# Designing a minibinder against anaphase-promoting complex subunit 10

An isoleucine one place from the end of the target chain sat between a strand and a helix of the starting binder, touched by both. The target was anaphase-promoting complex subunit 10 from Mortierellaceae, and the binder had 70 residues. Nothing here was made or assayed, so every structure and binding effect is a computed prediction.

Target sequence: MTTQGELDTHDKVEIGRLAIWSVSTAKIGHGLHMLRDNNLETYWQSDGPQPHFVNMQFEKKTPVQQVSFYNDHKQDESYTPLKVSIRGGTTHHDLKELACVDVEEITGWVNINLEDAPSSGRAPRVFLLQLAVISNYLNGRDTHIRQLKLFSARDRSRLNLDEDDDDPPFTSPEYLRQTIIR

Starting binder: MIIVRRRYFPENNVFTVFLDDGEQKGAFSVRPSDSPEEILRTAKEELAEQGFPEEDRERIVEAVKRLISQ

Predicted starting complex, target first:
């Protein structure tokens, strides 16, 4: 389910801080920090060939209920995203498309609910989430995104509790190791 | 000081590498068979936007090779 206009925050928790963010390309002065600065006048601008990617890497398998991003078609013109694909998986090798949206040419938030996934209606659980801008209005090559937010459902049955509901096999020493560089 | 962690995903045969230098965090993925040049290329592409200094990248690559070999 996709809505456009106002940001849909009802009964949701913003989880963007749990991910490590990167982009495929960026114009100097319009980098990835602009996606999360809560300023609708700033934007990340790509600087390269389509498609343009925003990658959001989680350290834990994370349920993602909704992806929201802000368009301002009047200011962005040919930089306005037209076709946007949301992909998720464990690594870049196994990303699968969770949603593909043709964005209406309006000024406002685009809210993409991922619980509409075909099999269960539950939020997909991912280690890696990718937003891909496939095309832009007016045959533009590069894109703007002014804000990008990720949401999970608020757990009404647990307040202030962090319980890991992931399978434990990925926490053993064979799967997790670390070192220190000085 | 940089903490380098890796998580192995056997179904994909991929390591996801996580970096933390106390000010910023970074992440990128590598395969067990990646050469030092491939790891360096991936690190350059992913870590530059995350603010990790260029002078640390070769040491990061060396640490990653060590972590993925054992």
């Amino acid at each position: 389910m996709t809505t456009q206009g106002e940001l849909d925050t009802h009964d949701k928790v913003e989880i963007g801080r749990l991910a490590i963010w990167s982009v495929s390309t960026a114009k100097i002065g319009h980098g990835l920090h602009m996606l999360r600065d809560n300023n609708l006048e700033t934007y990340w601008q790509s600087d390269g060939p389509q498609p343009h990617f925003v990658n959001m890497q989680f350290e834990k398998k994370t349920p993602v209920q909704q992806v929201s991003f802000y368009n301002d078609h009047k200011q962005d013109e040919s930089y306005t995203p037209l076709k946007v694909s949301i992909r998720g998986g464990t690594t870049h090798h196994d990303l699968k498309e969770l949603a593909c949206v043709d964005v209406e040419e309006i000024t406002g938030w685009v809210n993409i609910n991922l619980e509409d996934a075909p099999s269960s209606g539950r939020a997909p659980r991912v280690f890696l989430l990718q937003l891909a801008v496939i095309s832009n209005y007016l045959n533009g090559r590069d894109t703007h995104i002014r804000q990008l937010k990720l949401f999970s459902a608020r757990d009404r049955s647990r307040l202030n509790l962090d319980e890991d509901d992931d399978d434990p096999p990925f926490t053993s020493p064979e799967y997790l190791r670390q070192t220190i560089i000085r | 000081m940089i903490i380098v962690r890796r998580r192995y995903f056997p179904e994909n045969n991929v390591f996801t590498v996580f970096l933390d230098d106390g000010e910023q965090k970074g992440a990128f993925s590598v395969r067990p068979s990646d050469s030092p040049e491939e790891i360096l290329r991936t690190a350059k592409e992913e870590l530059a936007e995350q603010g990790f200094p260029e002078e640390d990248r070769e040491r990061i690559v060396e640490a990653v090779k060590r972590l993925i070999s054992q």

That isoleucine was I181. The binder's first strand paired with the target backbone from Y175 to I181, while its sheet covered target I20, Q57, E59, T91 and F127. Each variant was built on the current lead, initially this starting design, and compared with it.

## The loop after helix 1 and the sheet

The first mutation was Q50->P, at a binder loop residue that had hydrogen-bonded to the backbone of target W21. Predicted binding was improved, and this variant became the current lead. P50 rested against target S22, and neighbouring binder E49 gained a backbone hydrogen bond with target V23. Proline restricts the backbone, so it may have held the loop in a shape suited to that pairing.

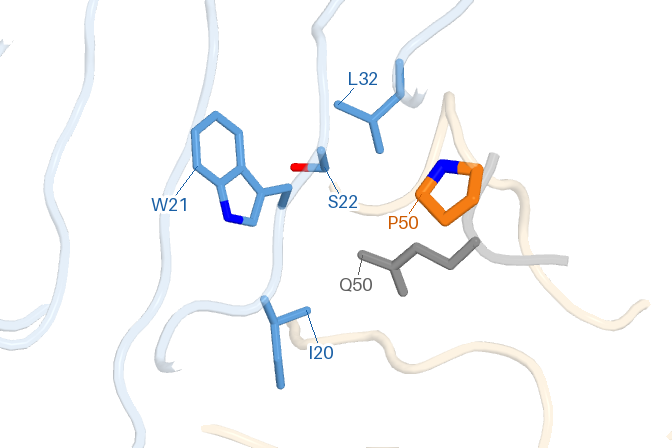
Q50->P near target W21 and S22, with the old side chain gray, the new one orange and target residues blue. Dashes in these pictures mark polar contacts in a single prediction; some don't hold up in repeat predictions, and the text doesn't count them.

R7->S, V14->F and S29->R came together, one in each binder strand. R7 had touched target E59, F127, F170 and L176, V14 had lain against T91 and H93, and S29 had grazed T91 and H92. The variant was far less likely to bind, by the model, and was dropped. It could not be placed reliably on the target. Crowding near T91 is plausible, but no single mutation can be blamed.

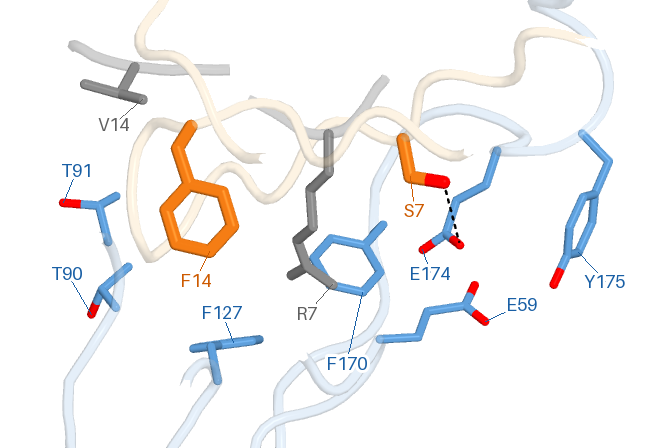
R7->S and V14->F, with target E59, T90, T91 and F127.

## Along the target's terminal strand

Next came I2->S, R59->V and Q70->E. Binder I2 had paired with the backbone of target I181, binder R59 had contacted I181 and R182, and Q70 had hydrogen-bonded to target R177. Predicted binding fell sharply. None of the replacements held a contact, the binder shifted, and V4 lost its pairing with target T179. Together, the mutations probably loosened this end of the interface.

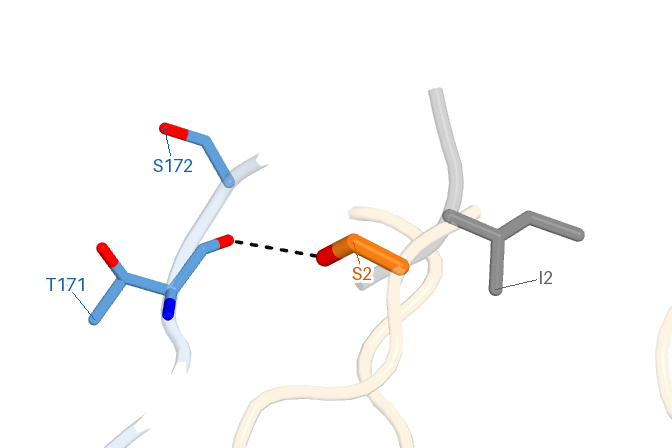
I2->S, with the old binder overlaid on the new pose, near target T171 and S172.

R6->V changed a first-strand arginine that had hydrogen-bonded to the backbone of target E174 and Y175 and lain against R177, close to its like charge. Predicted binding was essentially unchanged, so the current lead stayed. V6 kept the backbone pairing and packing with R177. Relief of repulsion may have offset the lost hydrogen bonds.

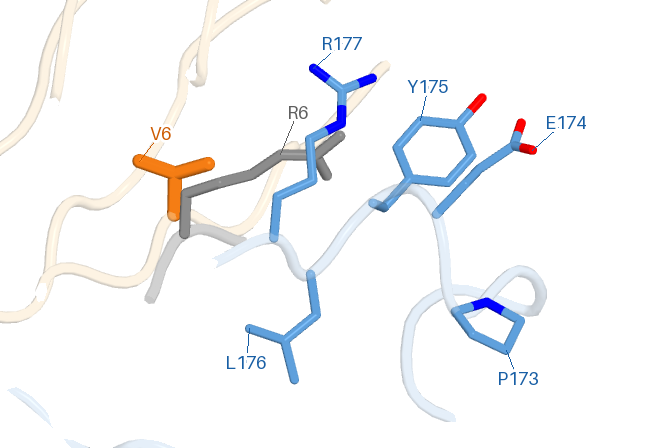
R6->V beside target E174, Y175 and R177.

## Around target S22 and V23

Binder E49, changed by E49->G, had paired with target V23, touched A26 and L32, and hydrogen-bonded to the L32 backbone. The mutation was predicted to impair binding and was not kept. Glycine made no lasting contact, and P50 left target S22. Losing the side chain while adding flexibility probably unsettled the loop.

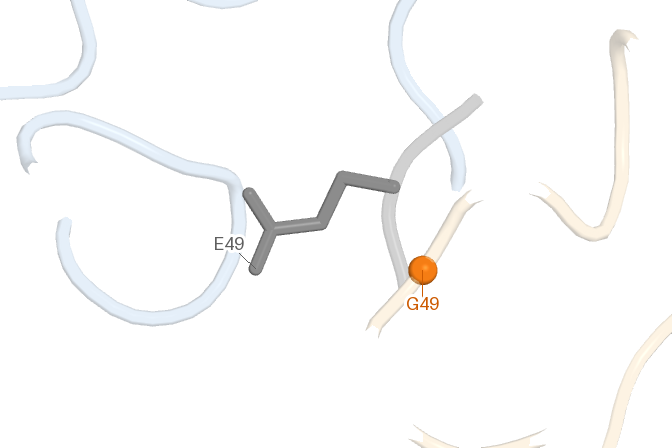
E49->G, with the old binder overlaid on the new pose and no target residue close enough to draw.

P50->Y replaced the proline that sat against target S22. Predicted binding was reduced, so proline stayed. Tyrosine reached target I20 instead, and binder E46 lost its backbone hydrogen bond with S22. This suggests that loop shape mattered more here than a large contact surface.

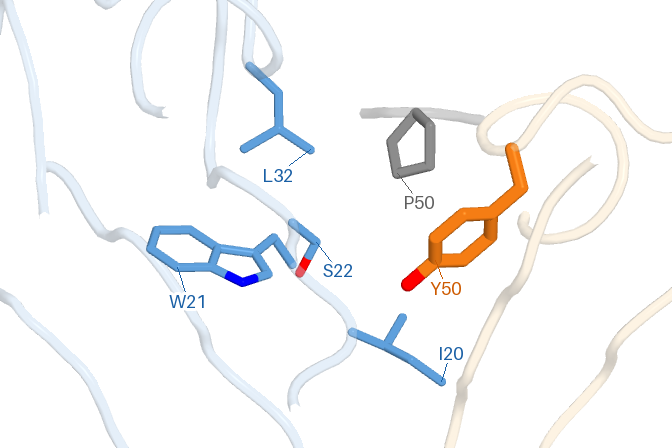
P50->Y among target I20, W21, S22 and L32.

## The helices and the first strand

R6->V returned alongside E46->Y and A63->V. Binder R6 had lain along target E174 to R177, E46 in helix 1 had touched S22 and H92, and A63 in helix 2 had met I181. Predicted binding improved greatly, and all three mutations entered the current lead. V6 still paired with R177, Y46 lay against N55 and H92, and V63 reached T179 as well as I181. Since R6->V alone had been neutral, the gain probably involved fuller packing by one or both helix residues, though their shares are unknown.

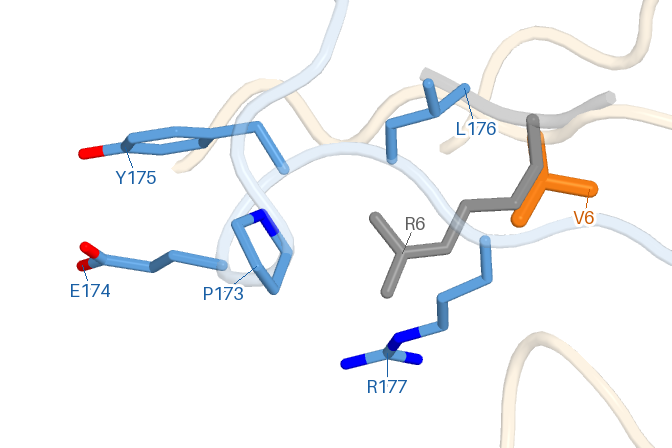
R6->V alongside target Y175, L176 and R177.

F9->H altered the binder ring lying against target T90 and F127. The model found this variant about as likely to bind, and F9 was retained. Histidine touched the same residues, so a more polar ring apparently could fill the space.

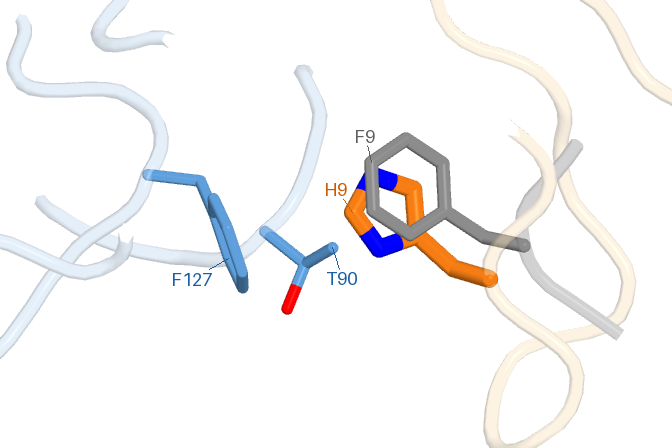
F9->H against target T90 and F127.

P10->L, E45->K and I68->R involved the binder's periphery. P10 had no stable target contact by then, E45 had brushed target V23 and S24, and I68 had brushed R177. Predicted binding weakened, and the set was discarded. None of the new residues engaged the target steadily, and the contacts offer little explanation.

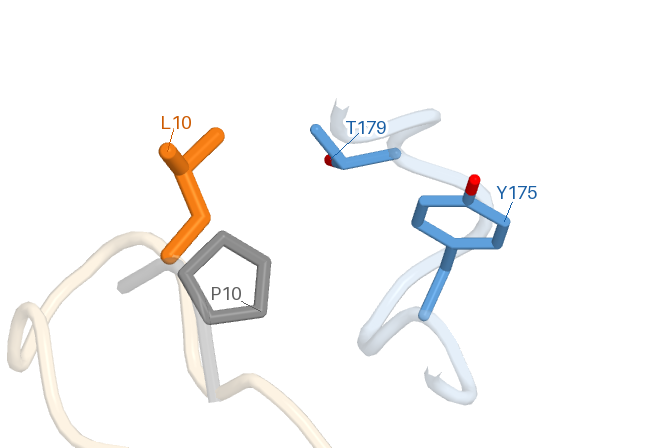
P10->L, with target Y175 and T179.

At the binder's last position, Q70->Y replaced a glutamine resting on target R177. Predicted binding held level, and the mutation was not adopted. Tyrosine also lay against R177. Aromatic rings can stack with arginine, but perhaps a mobile chain end gained little from that.

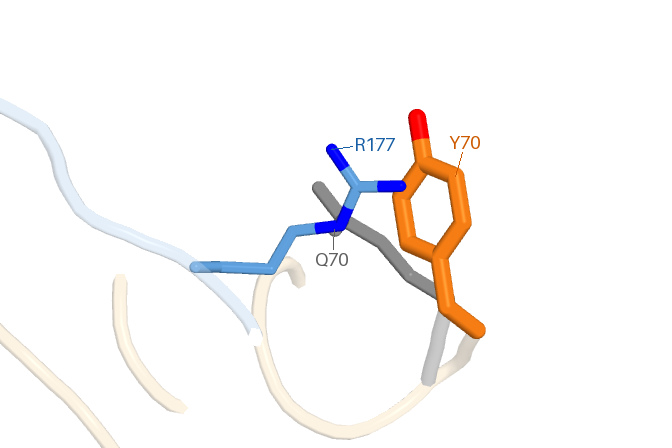
Q70->Y next to target R177.

## The patch around target F127 and E59

F9->G removed the binder side chain touching target T90 and F127. The variant was much less likely to bind, by the model, and was set aside. Glycine held no contact, and binder R7, N12 and V14 lost theirs with target F127, D94 and H93, respectively. Given that histidine was tolerated, the position seems to need bulk, although glycine may also have weakened the strand.

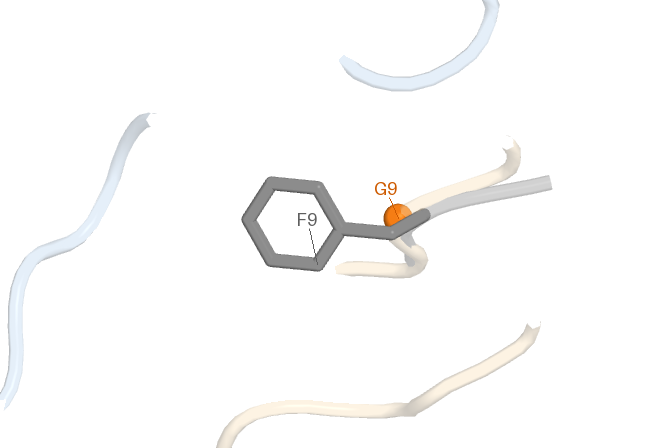
G9 from the F9->G mutation, with the old binder overlaid on the new pose and no target residue within drawing range.

R7->W exchanged a binder arginine that had hydrogen-bonded to the backbone of target E59, touched F127 and formed a salt bridge with D167. Predicted binding was about the same, leaving the current lead in place. Tryptophan lay against E59 and L176, so new packing may have compensated for the lost polar contacts.

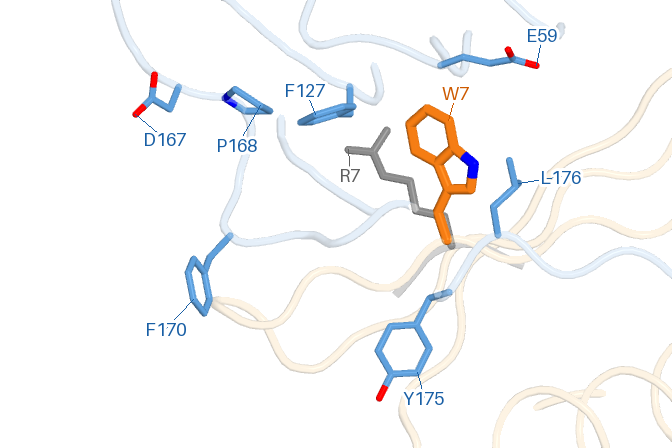
R7->W among target E59, F127, D167 and L176.

R5->L, P10->E and I60->T were combined. Binder R5 had formed a salt bridge with target E59 and touched F170 and Q178, P10 had no settled contact, and I60 had pressed against I181. These mutations were predicted to impair binding and were not carried forward. The binder shifted, L5 met target T171, E10 stayed free, and T60 only skimmed I181. Losing the salt bridge or the hydrophobic packing could each have contributed.

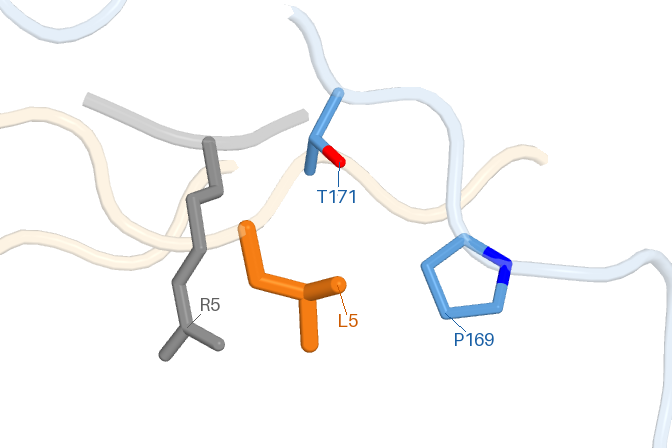
R5->L, with the old binder overlaid on the new pose, near target P169 and T171.

R7->Q revisited the binder arginine contacting target E59, F127 and D167. Predicted binding improved, and this became the current lead. Glutamine kept only the hydrogen bond to the E59 backbone, while binder T16 and F18 gained contact with target Q57. A shorter side chain that preserved this bond may have let the sheet settle better. As with tryptophan, the salt bridge appeared dispensable.

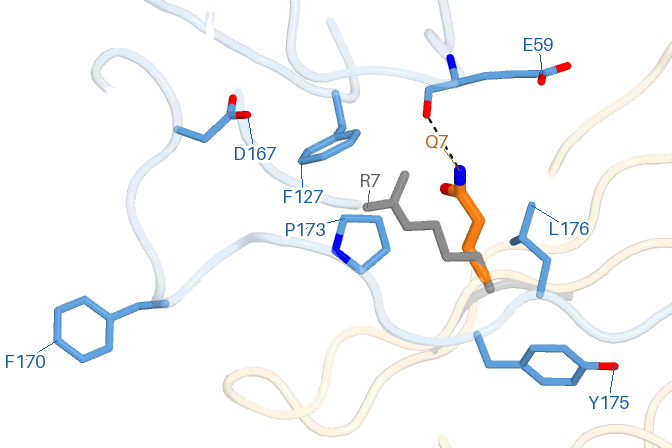
R7->Q among target E59, F127, D167 and F170.

## The binder's first strand and loops

V6->D, P10->Y and P50->I followed. Binder V6 had paired with target R177, P10 had remained without a firm contact, and P50 had touched S22. Predicted binding was severely reduced, and the variant was dropped. The model found no dependable binding arrangement. Aspartate favors strands poorly and both loop prolines were gone, but these effects cannot be separated.

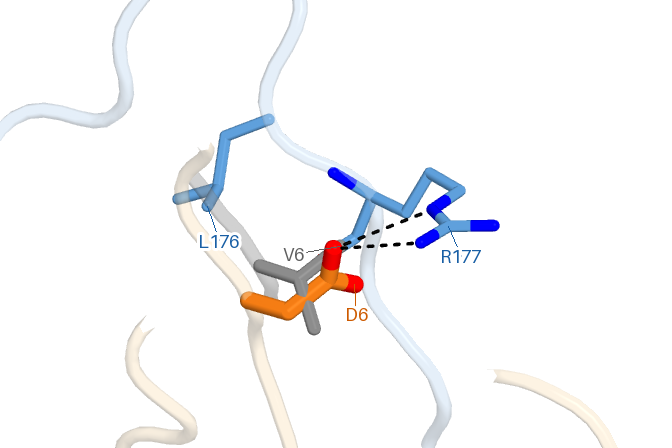
V6->D beside target L176 and R177.

N12->T changed a binder loop residue only lightly touching target T90 and D94. Predicted binding was unchanged, and N12 stayed. Threonine made no persistent contact, suggesting there had been little to lose.

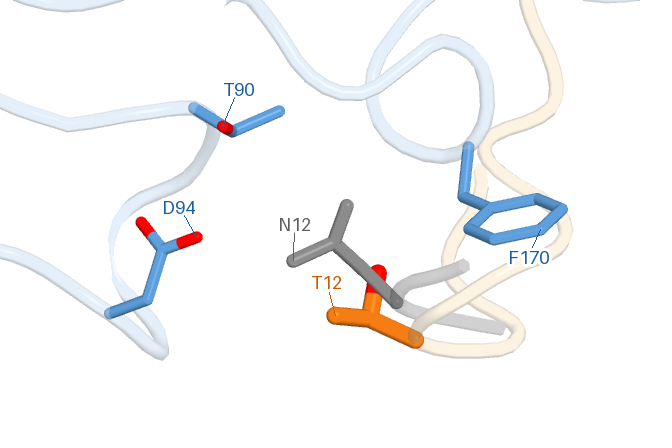
N12->T near target T90 and D94.

## What this target wants from a binder

The best design carried R6->V, R7->Q, E46->Y, Q50->P and A63->V. By the model, it was far more likely to bind than the start, with a confidently predicted interface.

Final binder: MIIVRVQYFPENNVFTVFLDDGEQKGAFSVRPSDSPEEILRTAKEYLAEPGFPEEDRERIVEVVKRLISQ

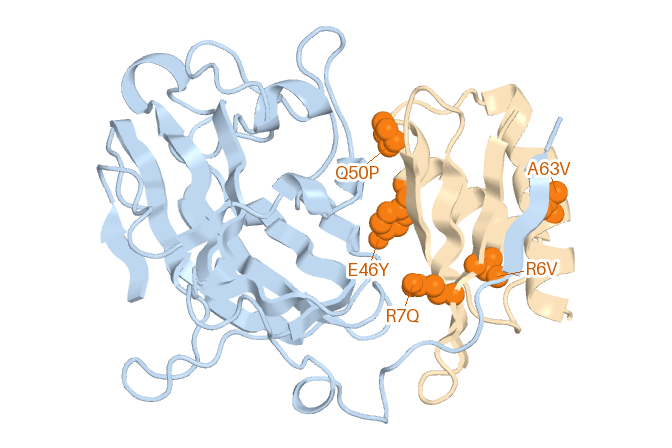
The final complex, with the target pale blue, the binder pale orange and side chains that differ from the start as orange spheres.

The predictions favor a binder strand that pairs through positions 2, 4 and 6 with target I181, T179 and R177. Around I181 they favor hydrophobic packing from binder V4, I60 and V63, and the best design also had R5 bridging to target E59 and Y46 against N55 and H92. Support for these side chains came from their contacts or from combined mutations.

Single mutations gave firmer guidance. The predictions favor a ring at binder position 9 against target T90 and F127, glutamine at 7 bonding to the E59 backbone, and E49 followed by proline beside target S22 and V23. Positions 6, 12 and 70 tolerated the single replacements tried. The predictions argue against glycine at 9 or 49, tyrosine at 50, and combinations that strip away contacts around target I181.